Nanobody substitutions against a CheW-like domain

The nanobody covers a patch of beta strands, loops and a little helix on the CheW-like domain-containing protein of Ferroacidibacillus organovorans, where hydrophobic side chains lie among charged ones. All structures and binding effects described here are computed, not measured.

Target: MEKVVLFRVGAERFAVPVDRVQSIERIPELTLVPYAPTFVKGMTSLRGQIVPVIDLSERFSYESTSSEHERRMLVVLTRDEWVGLLVDAAQDVIEVQDGARQPAPRVGLSLRREFLLGVIRQNEQLIMMLDLDALFTDEEKDAVRSGMEMVQ

Starting nanobody: QVQLQESGGGLVQAGGSLRLSCAASGRPFSFYNMGWFRQAPGKEREFVAAVRWDDGSTYNADSVKGRFTISRDNAKNTVSLQMNSLKPEDTAVYYCAALLGSSDPDNLALYWGQGTQVTVSS

This is the structural model for those sequences.
Amino acid sequence: MEKVVLFRVGAERFAVPVDRVQSIERIPELTLVPYAPTFVKGMTSLRGQIVPVIDLSERFSYESTSSEHERRMLVVLTRDEWVGLLVDAAQDVIEVQDGARQPAPRVGLSLRREFLLGVIRQNEQLIMMLDLDALFTDEEKDAVRSGMEMVQ
Amino acid sequence: QVQLQESGGGLVQAGGSLRLSCAASGRPFSFYNMGWFRQAPGKEREFVAAVRWDDGSTYNADSVKGRFTISRDNAKNTVSLQMNSLKPEDTAVYYCAALLGSSDPDNLALYWGQGTQVTVSS
Repeated sequence: MEKVVLFRVGAERFAVPVDRVQSIERIPELTLVPYAPTFVKGMTSLRGQIVPVIDLSERFSYESTSSEHERRMLVVLTRDEWVGLLVDAAQDVIEVQDGARQPAPRVGLSLRREFLLGVIRQNEQLIMMLDLDALFTDEEKDAVRSGMEMVQ
Repeated sequence: QVQLQESGGGLVQAGGSLRLSCAASGRPFSFYNMGWFRQAPGKEREFVAAVRWDDGSTYNADSVKGRFTISRDNAKNTVSLQMNSLKPEDTAVYYCAALLGSSDPDNLALYWGQGTQVTVSS
């Protein structure tokens, strides 16, 4: 059975595989990244690596619904690098039941399908399975990498 | 997947010491915060101690501060709990866990060991 980390962004529930999550942290002080997209809130050092931090509510154009005290940073591994994801709450670790994972529907979601690997329908809840490798366009990756190099 | 196996439990007289060990296999042990929890008969499982993956900082529950010391050895993929000045109230099954966080409220356990019994006689 697949295990996923549940978290909330705005009013929506999301999941990512546990194998892609390093940790859940309180939000650290961030160093600004010059010329980065606005959803990139900065960068931080984790175990000797410089890691960009993105605000998922801003990435998705959601209205944040939590106090700053409830927000967390999920440290995740994308295809090639660690990224910090700011989320409105980190909620649980669950097992995905057989048959609960489905393709993302073409309509009826508040988020573009390009960000999703699918949805999970379990326990009367709809959970969006986030595609961690789809968070940046190639141009956005280049801008962030260049900005981080300028600071170092 | 991470597999966790505890050892070192047993029967000990009050005031004595035990050292618990937890061997990890599977994905790199150094990726995880590690911790110990315990569950006494008729009680809920409770946090005992944790050690962070990144800087090795440790955190103890108030009930064991000054008596228990958690440590990790990333080269051997082990985490240990040195338990000194044991009391009958420490009697419980002790579980090793891989954690996403290191202190309350962020102690979400990903993987659990099978548990090892510690019994402290008066």

Numbering is sequential along each chain, not by an antibody scheme. Each variant is compared with the parent sequence, the best design up to that point.

Which way does predicted affinity move with p.Leu108Tyr? In the binder's CDR3, Leu108 only grazes target Ile24, Asp92 and Val93.

Result: Upward, and this variant becomes the parent. Tyr108 rests against target Ile24 and Ala90 and hydrogen-bonds to the Ala90 backbone. The longer, aromatic side chain probably reaches surface that leucine leaves uncovered.

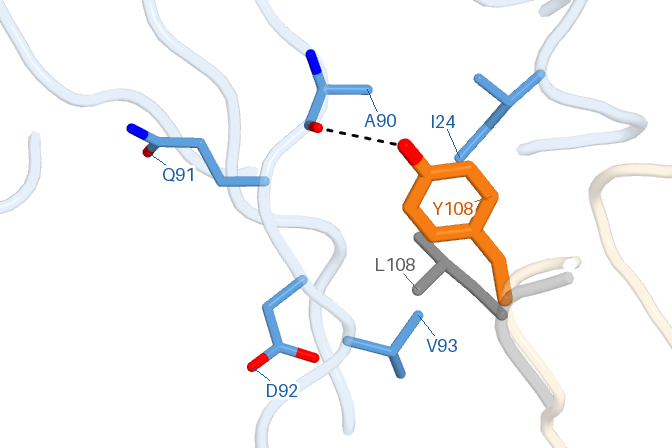
p.Leu108Tyr near target Ile24 and Ala90, with the old side chain gray, the new one orange and target residues blue. These views use one predicted model apiece and draw its polar contacts as dashes; the text follows the consensus of the predictions, so the two can differ.

Is p.Asp104Gly predicted to be affinity-enhancing, affinity-reducing or neutral? Binder Asp104, in CDR3, forms a salt bridge with target Arg26.

Result: Strongly affinity-reducing, so the parent stays. No reliable binding pose emerges. Glycine removes the charge and may also loosen the loop.

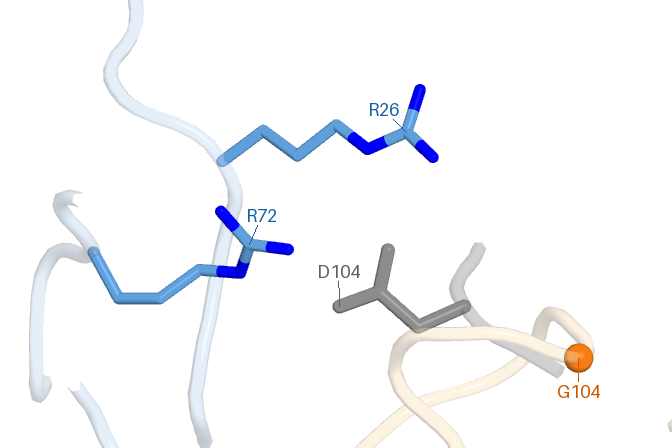
p.Asp104Gly beside target Arg26 and Arg72.

Is predicted binding worse after p.Ser103Ile + p.Asp104Arg? Binder Ser103 brushes target Arg26, the partner of Asp104.

Result: Yes, far worse, and both are dropped. Again the pose is uncertain. A positive charge near target Arg26 and Arg72 is plausibly repelled, though the bulky isoleucine could also contribute.

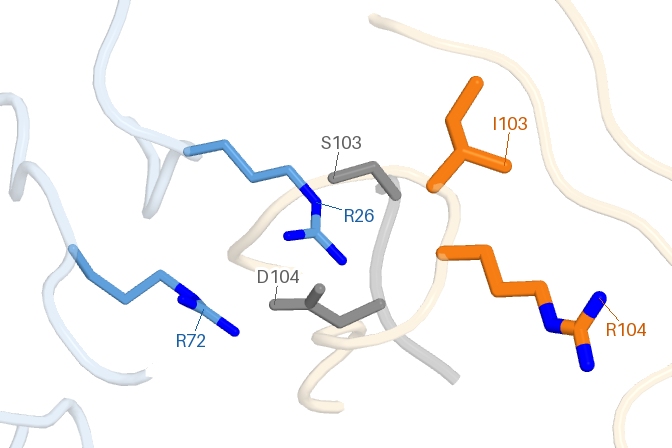
p.Ser103Ile + p.Asp104Arg beside target Arg26 and Arg72.

What does p.Tyr32Gly + p.Tyr108Trp + p.Tyr111His do to modelled binding strength? Binder Tyr32 (CDR1) and Tyr111 (CDR3) skim target Gln22 and Lys3 respectively, while Tyr108 holds Ile24 and Ala90.

Result: It increases, and all three carry forward. Trp108 spreads over target Ala90, Gln91 and Asp92, while Gly32 and His111 make only slight contact. Binder Ser30 gains a hydrogen bond to target Gln22, and binder Arg27 trades a salt bridge with target Asp19 for a bond to the Val21 backbone. This variant alone cannot apportion the credit.

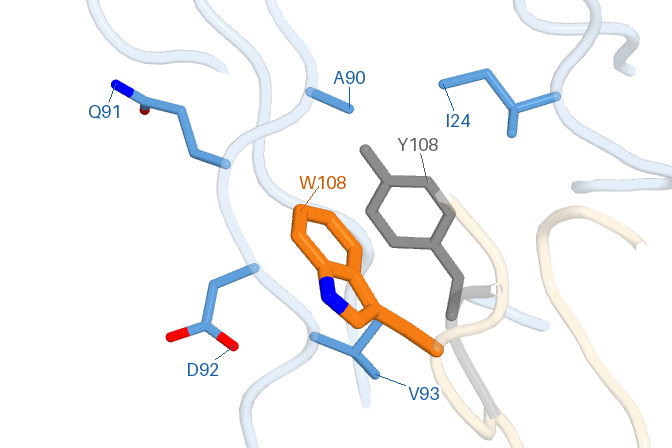
p.Tyr108Trp beside target Ile24, Ala90, Gln91 and Asp92.

Where does predicted affinity go with p.Arg27Gly + p.Asn33Asp + p.Leu110Ser? In CDR1, binder Arg27 bonds to the target's Val21 backbone and Asn33 grazes Gln22 and Ser23. In CDR3, Leu110 lies against target Val18 and Val93, its backbone bonded to Lys3.

Result: Downward, so the parent is unchanged. Gly27 and Asp33 have no lasting target contact, and Ser110 keeps only the backbone bond. Any of the three could be responsible.

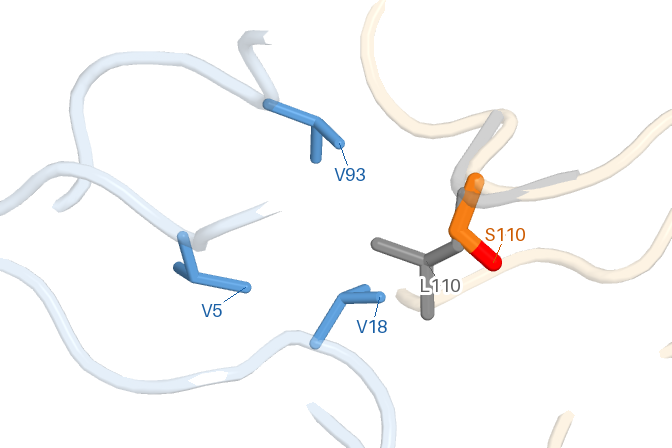
p.Leu110Ser near target Val5, Val18 and Val93.

Should p.Trp108Tyr be classed as enhancing, reducing or neutral for predicted affinity? Binder Trp108 covers target Ala90, Gln91 and Asp92.

Result: About neutral, and tryptophan stays. Tyr108 settles against target Val93 instead. Either ring seems to serve here, suggesting that the earlier triple gain owes more to binder position 32 or 111.

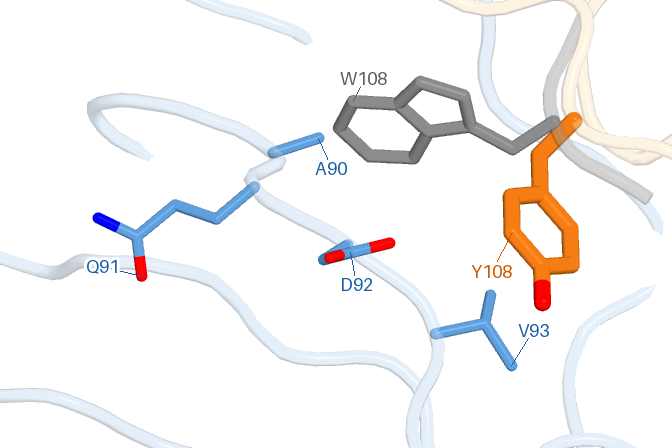
p.Trp108Tyr beside target Ala90, Gln91, Asp92 and Val93.

Is the nanobody expected to bind worse after p.His111Tyr? Binder His111 makes glancing contact with target Lys3 and Val18.

Result: Yes, so histidine is retained. Tyr111 finds no stable contact, and binder Arg27 and Ser30 lose their hydrogen bonds to the target. Histidine therefore helps, perhaps by influencing how the loops sit, since its own contacts explain little.

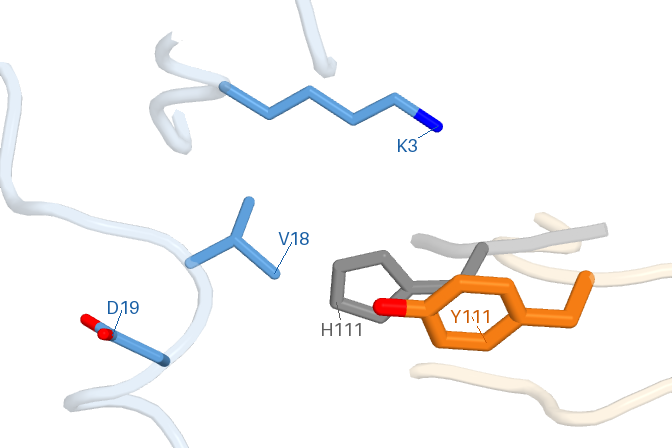
p.His111Tyr near target Lys3, Val18 and Asp19.

How does p.Asn33Asp by itself affect computed binding strength? Binder Asn33 sits at the fringe of target Gln22 and Ser23.

Result: It decreases sharply, and the parent stands. Asp33 makes no steady contact, and binder Trp53, Leu100 and Asp106 each lose some packing. Asparagine may support the loops in a way that a charged side chain cannot. This substitution could account for the loss in the earlier variant containing it.

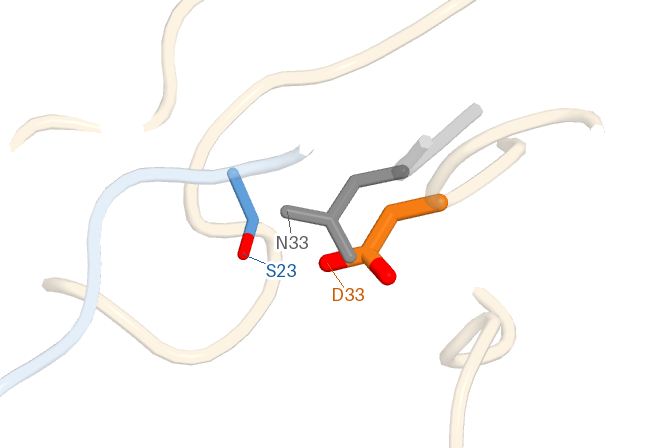
p.Asn33Asp near target Ser23.

Which direction does predicted affinity take with p.Trp53Leu + p.Asp104Gln + p.Asp106Glu? Binder Trp53, in CDR2, nestles among target Gln22, Ser23, Leu46, Arg47 and Trp82, hydrogen-bonding to Ser23, Glu25 and Arg47. Asp104 now only brushes target Arg26, while Asp106, also in CDR3, forms salt bridges with Arg26 and Arg72.

Result: Downward, and none is kept. All three new residues lack persistent contact. Leucine probably underfills the ring's site, and glutamate, despite its charge, may be too long for the arginine pair, but their effects cannot be separated.

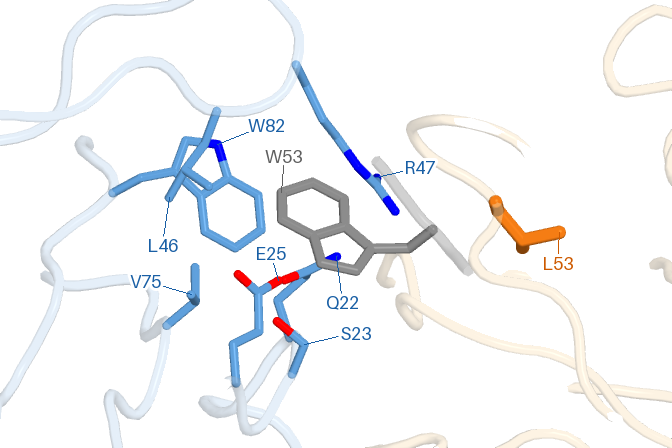
p.Trp53Leu among target Gln22, Ser23, Glu25, Leu46, Arg47 and Trp82.

Does p.Arg27Asn + p.Phe29Ser + p.Leu100Val enhance, reduce or preserve predicted affinity? Binder Arg27 bonds to target Val21, and Phe29 (CDR1) leans on Asp19, Gln22 and Leu77. Leu100 (CDR3) touches target Val5 and Ile24, pairing backbone to backbone with the latter.

Result: It reduces it greatly, so the parent remains. The model finds no trustworthy pose. Shrinking all three side chains likely removes too much contact, though no single one can be blamed.

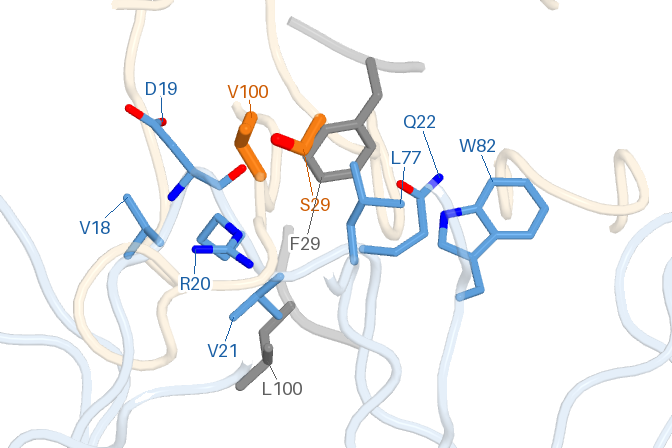
p.Phe29Ser and p.Leu100Val laid onto the parent's pose, near target Asp19, Val21, Gln22 and Leu77.

Does modelled binding worsen after p.Trp53Tyr? Binder Trp53 spans the target from Gln22 to Leu46, Arg47 and Trp82, with hydrogen bonds to Ser23, Glu25 and Arg47.

Result: Yes, by a wide margin, and the parent is kept. Tyr53 retains only packing against target Arg47. In this parent, the smaller ring apparently cannot reproduce tryptophan's reach and bonding.

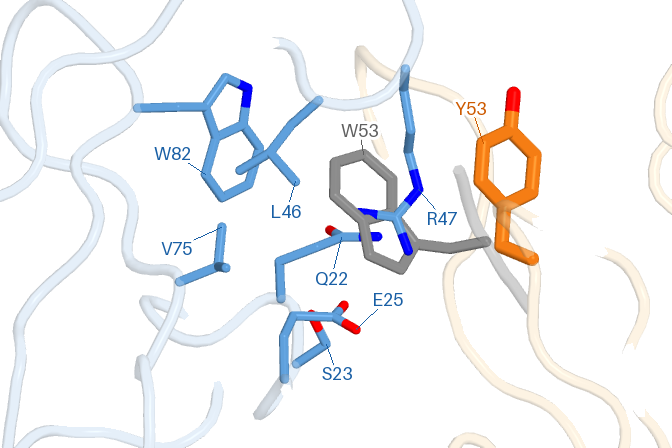
p.Trp53Tyr among target Gln22, Ser23, Glu25, Arg47 and Trp82.

What is the impact of p.Leu110Ala on predicted binding strength? Binder Leu110 contacts target Val18 and Val93 and bonds to Lys3 through its backbone.

Result: It increases, giving a new parent. Ala110 keeps the backbone bond but gives up the valine contacts, and binder Trp53 loses its bond to target Glu25. The contacts do not explain the gain, though a smaller side chain may let CDR3 settle more comfortably.

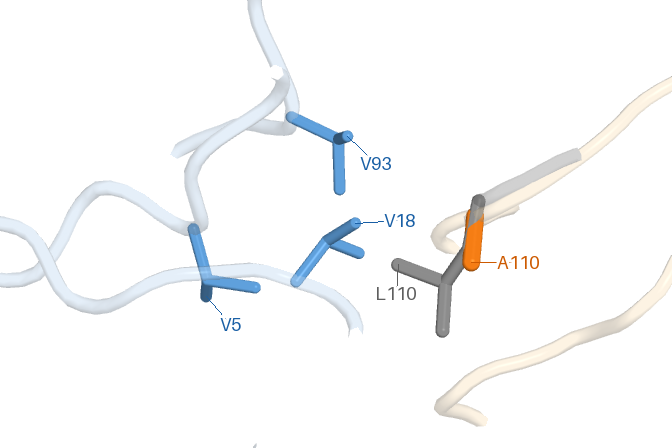
p.Leu110Ala near target Val5, Val18 and Val93.

Which way does computed affinity shift with p.Gly32Ser + p.Asn33Ala? Binder Gly32 and Asn33 lightly touch target Gln22 and Ser23 respectively.

Result: Steeply downward, and both are discarded. Ser32 grazes target Gln22, Ser23, Glu25 and Arg47, while Ala33 has no steady contact. Binder Phe29 and Trp53 lose their packing against target Gln22. Crowding at position 32, lost support from asparagine, or both may disturb the loops.

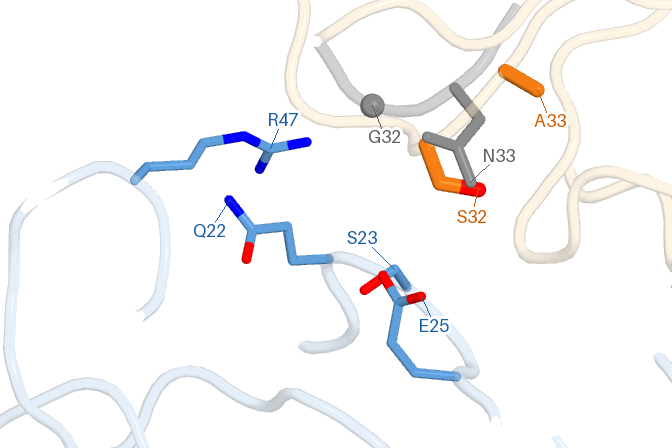
p.Gly32Ser + p.Asn33Ala near target Gln22, Ser23, Glu25 and Arg47.

With binder Ala110 in place, is p.Trp108Tyr predicted to be affinity-enhancing, affinity-reducing or neutral? Trp108 now rests on target Ile24 and Ala90.

Result: Affinity-reducing, so tryptophan remains. Tyr108 adds target Gln91, Asp92 and a hydrogen bond to the Ala90 backbone, but binder Phe29 and Trp53 lose packing elsewhere. Richer local contact may come at the expense of overall fit, and a previously neutral substitution now carries a cost.

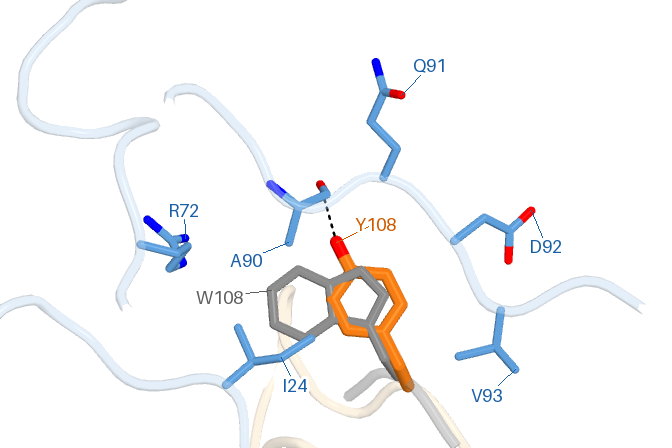
p.Trp108Tyr beside target Ile24, Ala90, Gln91 and Asp92.

Is binding predicted to be worse after p.Phe31Glu + p.Trp53Tyr? Binder Phe31, in CDR1, skims target Gln22. Trp53 lies against target Gln22, Leu46 and Arg47, with a backbone hydrogen bond to Arg47.

Result: No, it is better, and both are adopted. Glu31 makes a backbone hydrogen bond with target Gln22, and Tyr53 sits against Gln22 and Arg47. Tryptophan had already lost its bonds to target Ser23 and Glu25, so replacing it may cost less now. Either Glu31 or the inherited Ala110 could explain why tyrosine fares differently this time.

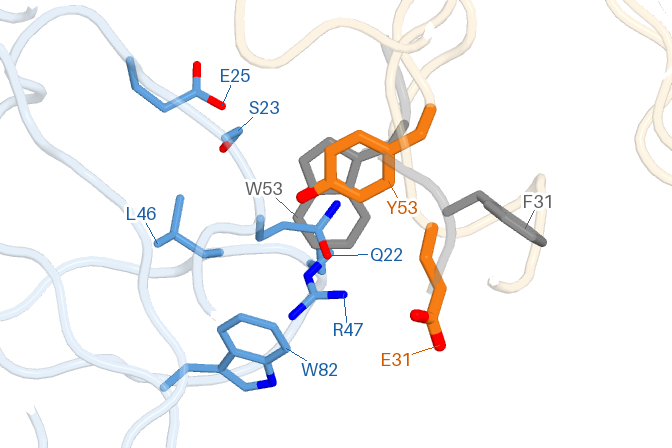
p.Phe31Glu + p.Trp53Tyr near target Gln22, Leu46 and Arg47.

This variant is the best overall, with a confidently modelled interface and far better predicted binding than the start. It carries p.Phe31Glu + p.Tyr32Gly + p.Trp53Tyr + p.Leu108Trp + p.Leu110Ala + p.Tyr111His.

Final nanobody: QVQLQESGGGLVQAGGSLRLSCAASGRPFSEGNMGWFRQAPGKEREFVAAVRYDDGSTYNADSVKGRFTISRDNAKNTVSLQMNSLKPEDTAVYYCAALLGSSDPDNWAAHWGQGTQVTVSS

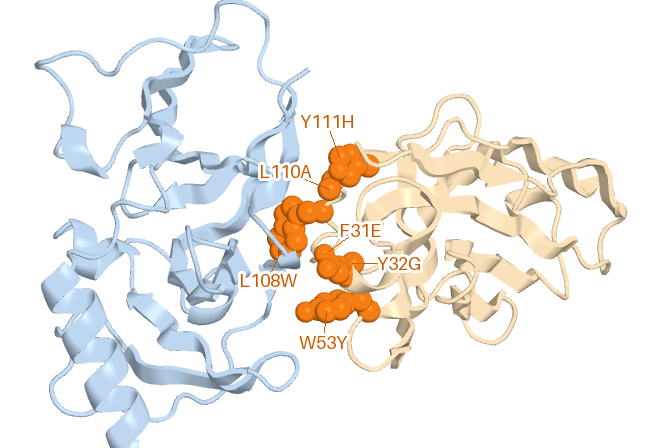
The final complex, with the target pale blue, the binder pale orange and side chains that differ from the start as orange spheres.

What does this target want from a binder? The predictions favor a hydrophobic contact and backbone pairing at target Ile24, supplied by binder Leu100, with a large aromatic at binder 108, preferably tryptophan, covering target Ile24, Arg72 and Ala90. They favor complementary charges, with binder Asp106 meeting target Arg26 and Arg72, and binder Arg52 meeting target Glu25. An aromatic at binder 53 suits target Gln22 and Arg47, although tyrosine succeeds only alongside Glu31 and Ala110. Those two residues make backbone hydrogen bonds to target Gln22 and Lys3 respectively, and alanine is preferred to leucine at 110.

The predictions also favor keeping binder Gly32, Asn33, Asp104 and His111, despite their slight direct contact. They disfavor aspartate at 33, loss of the acid at 104, and shrinking binder positions 27, 29 and 100 together. At 53 and 108, a substitution's predicted effect depends on the surrounding sequence, so it is worth retesting when the parent changes.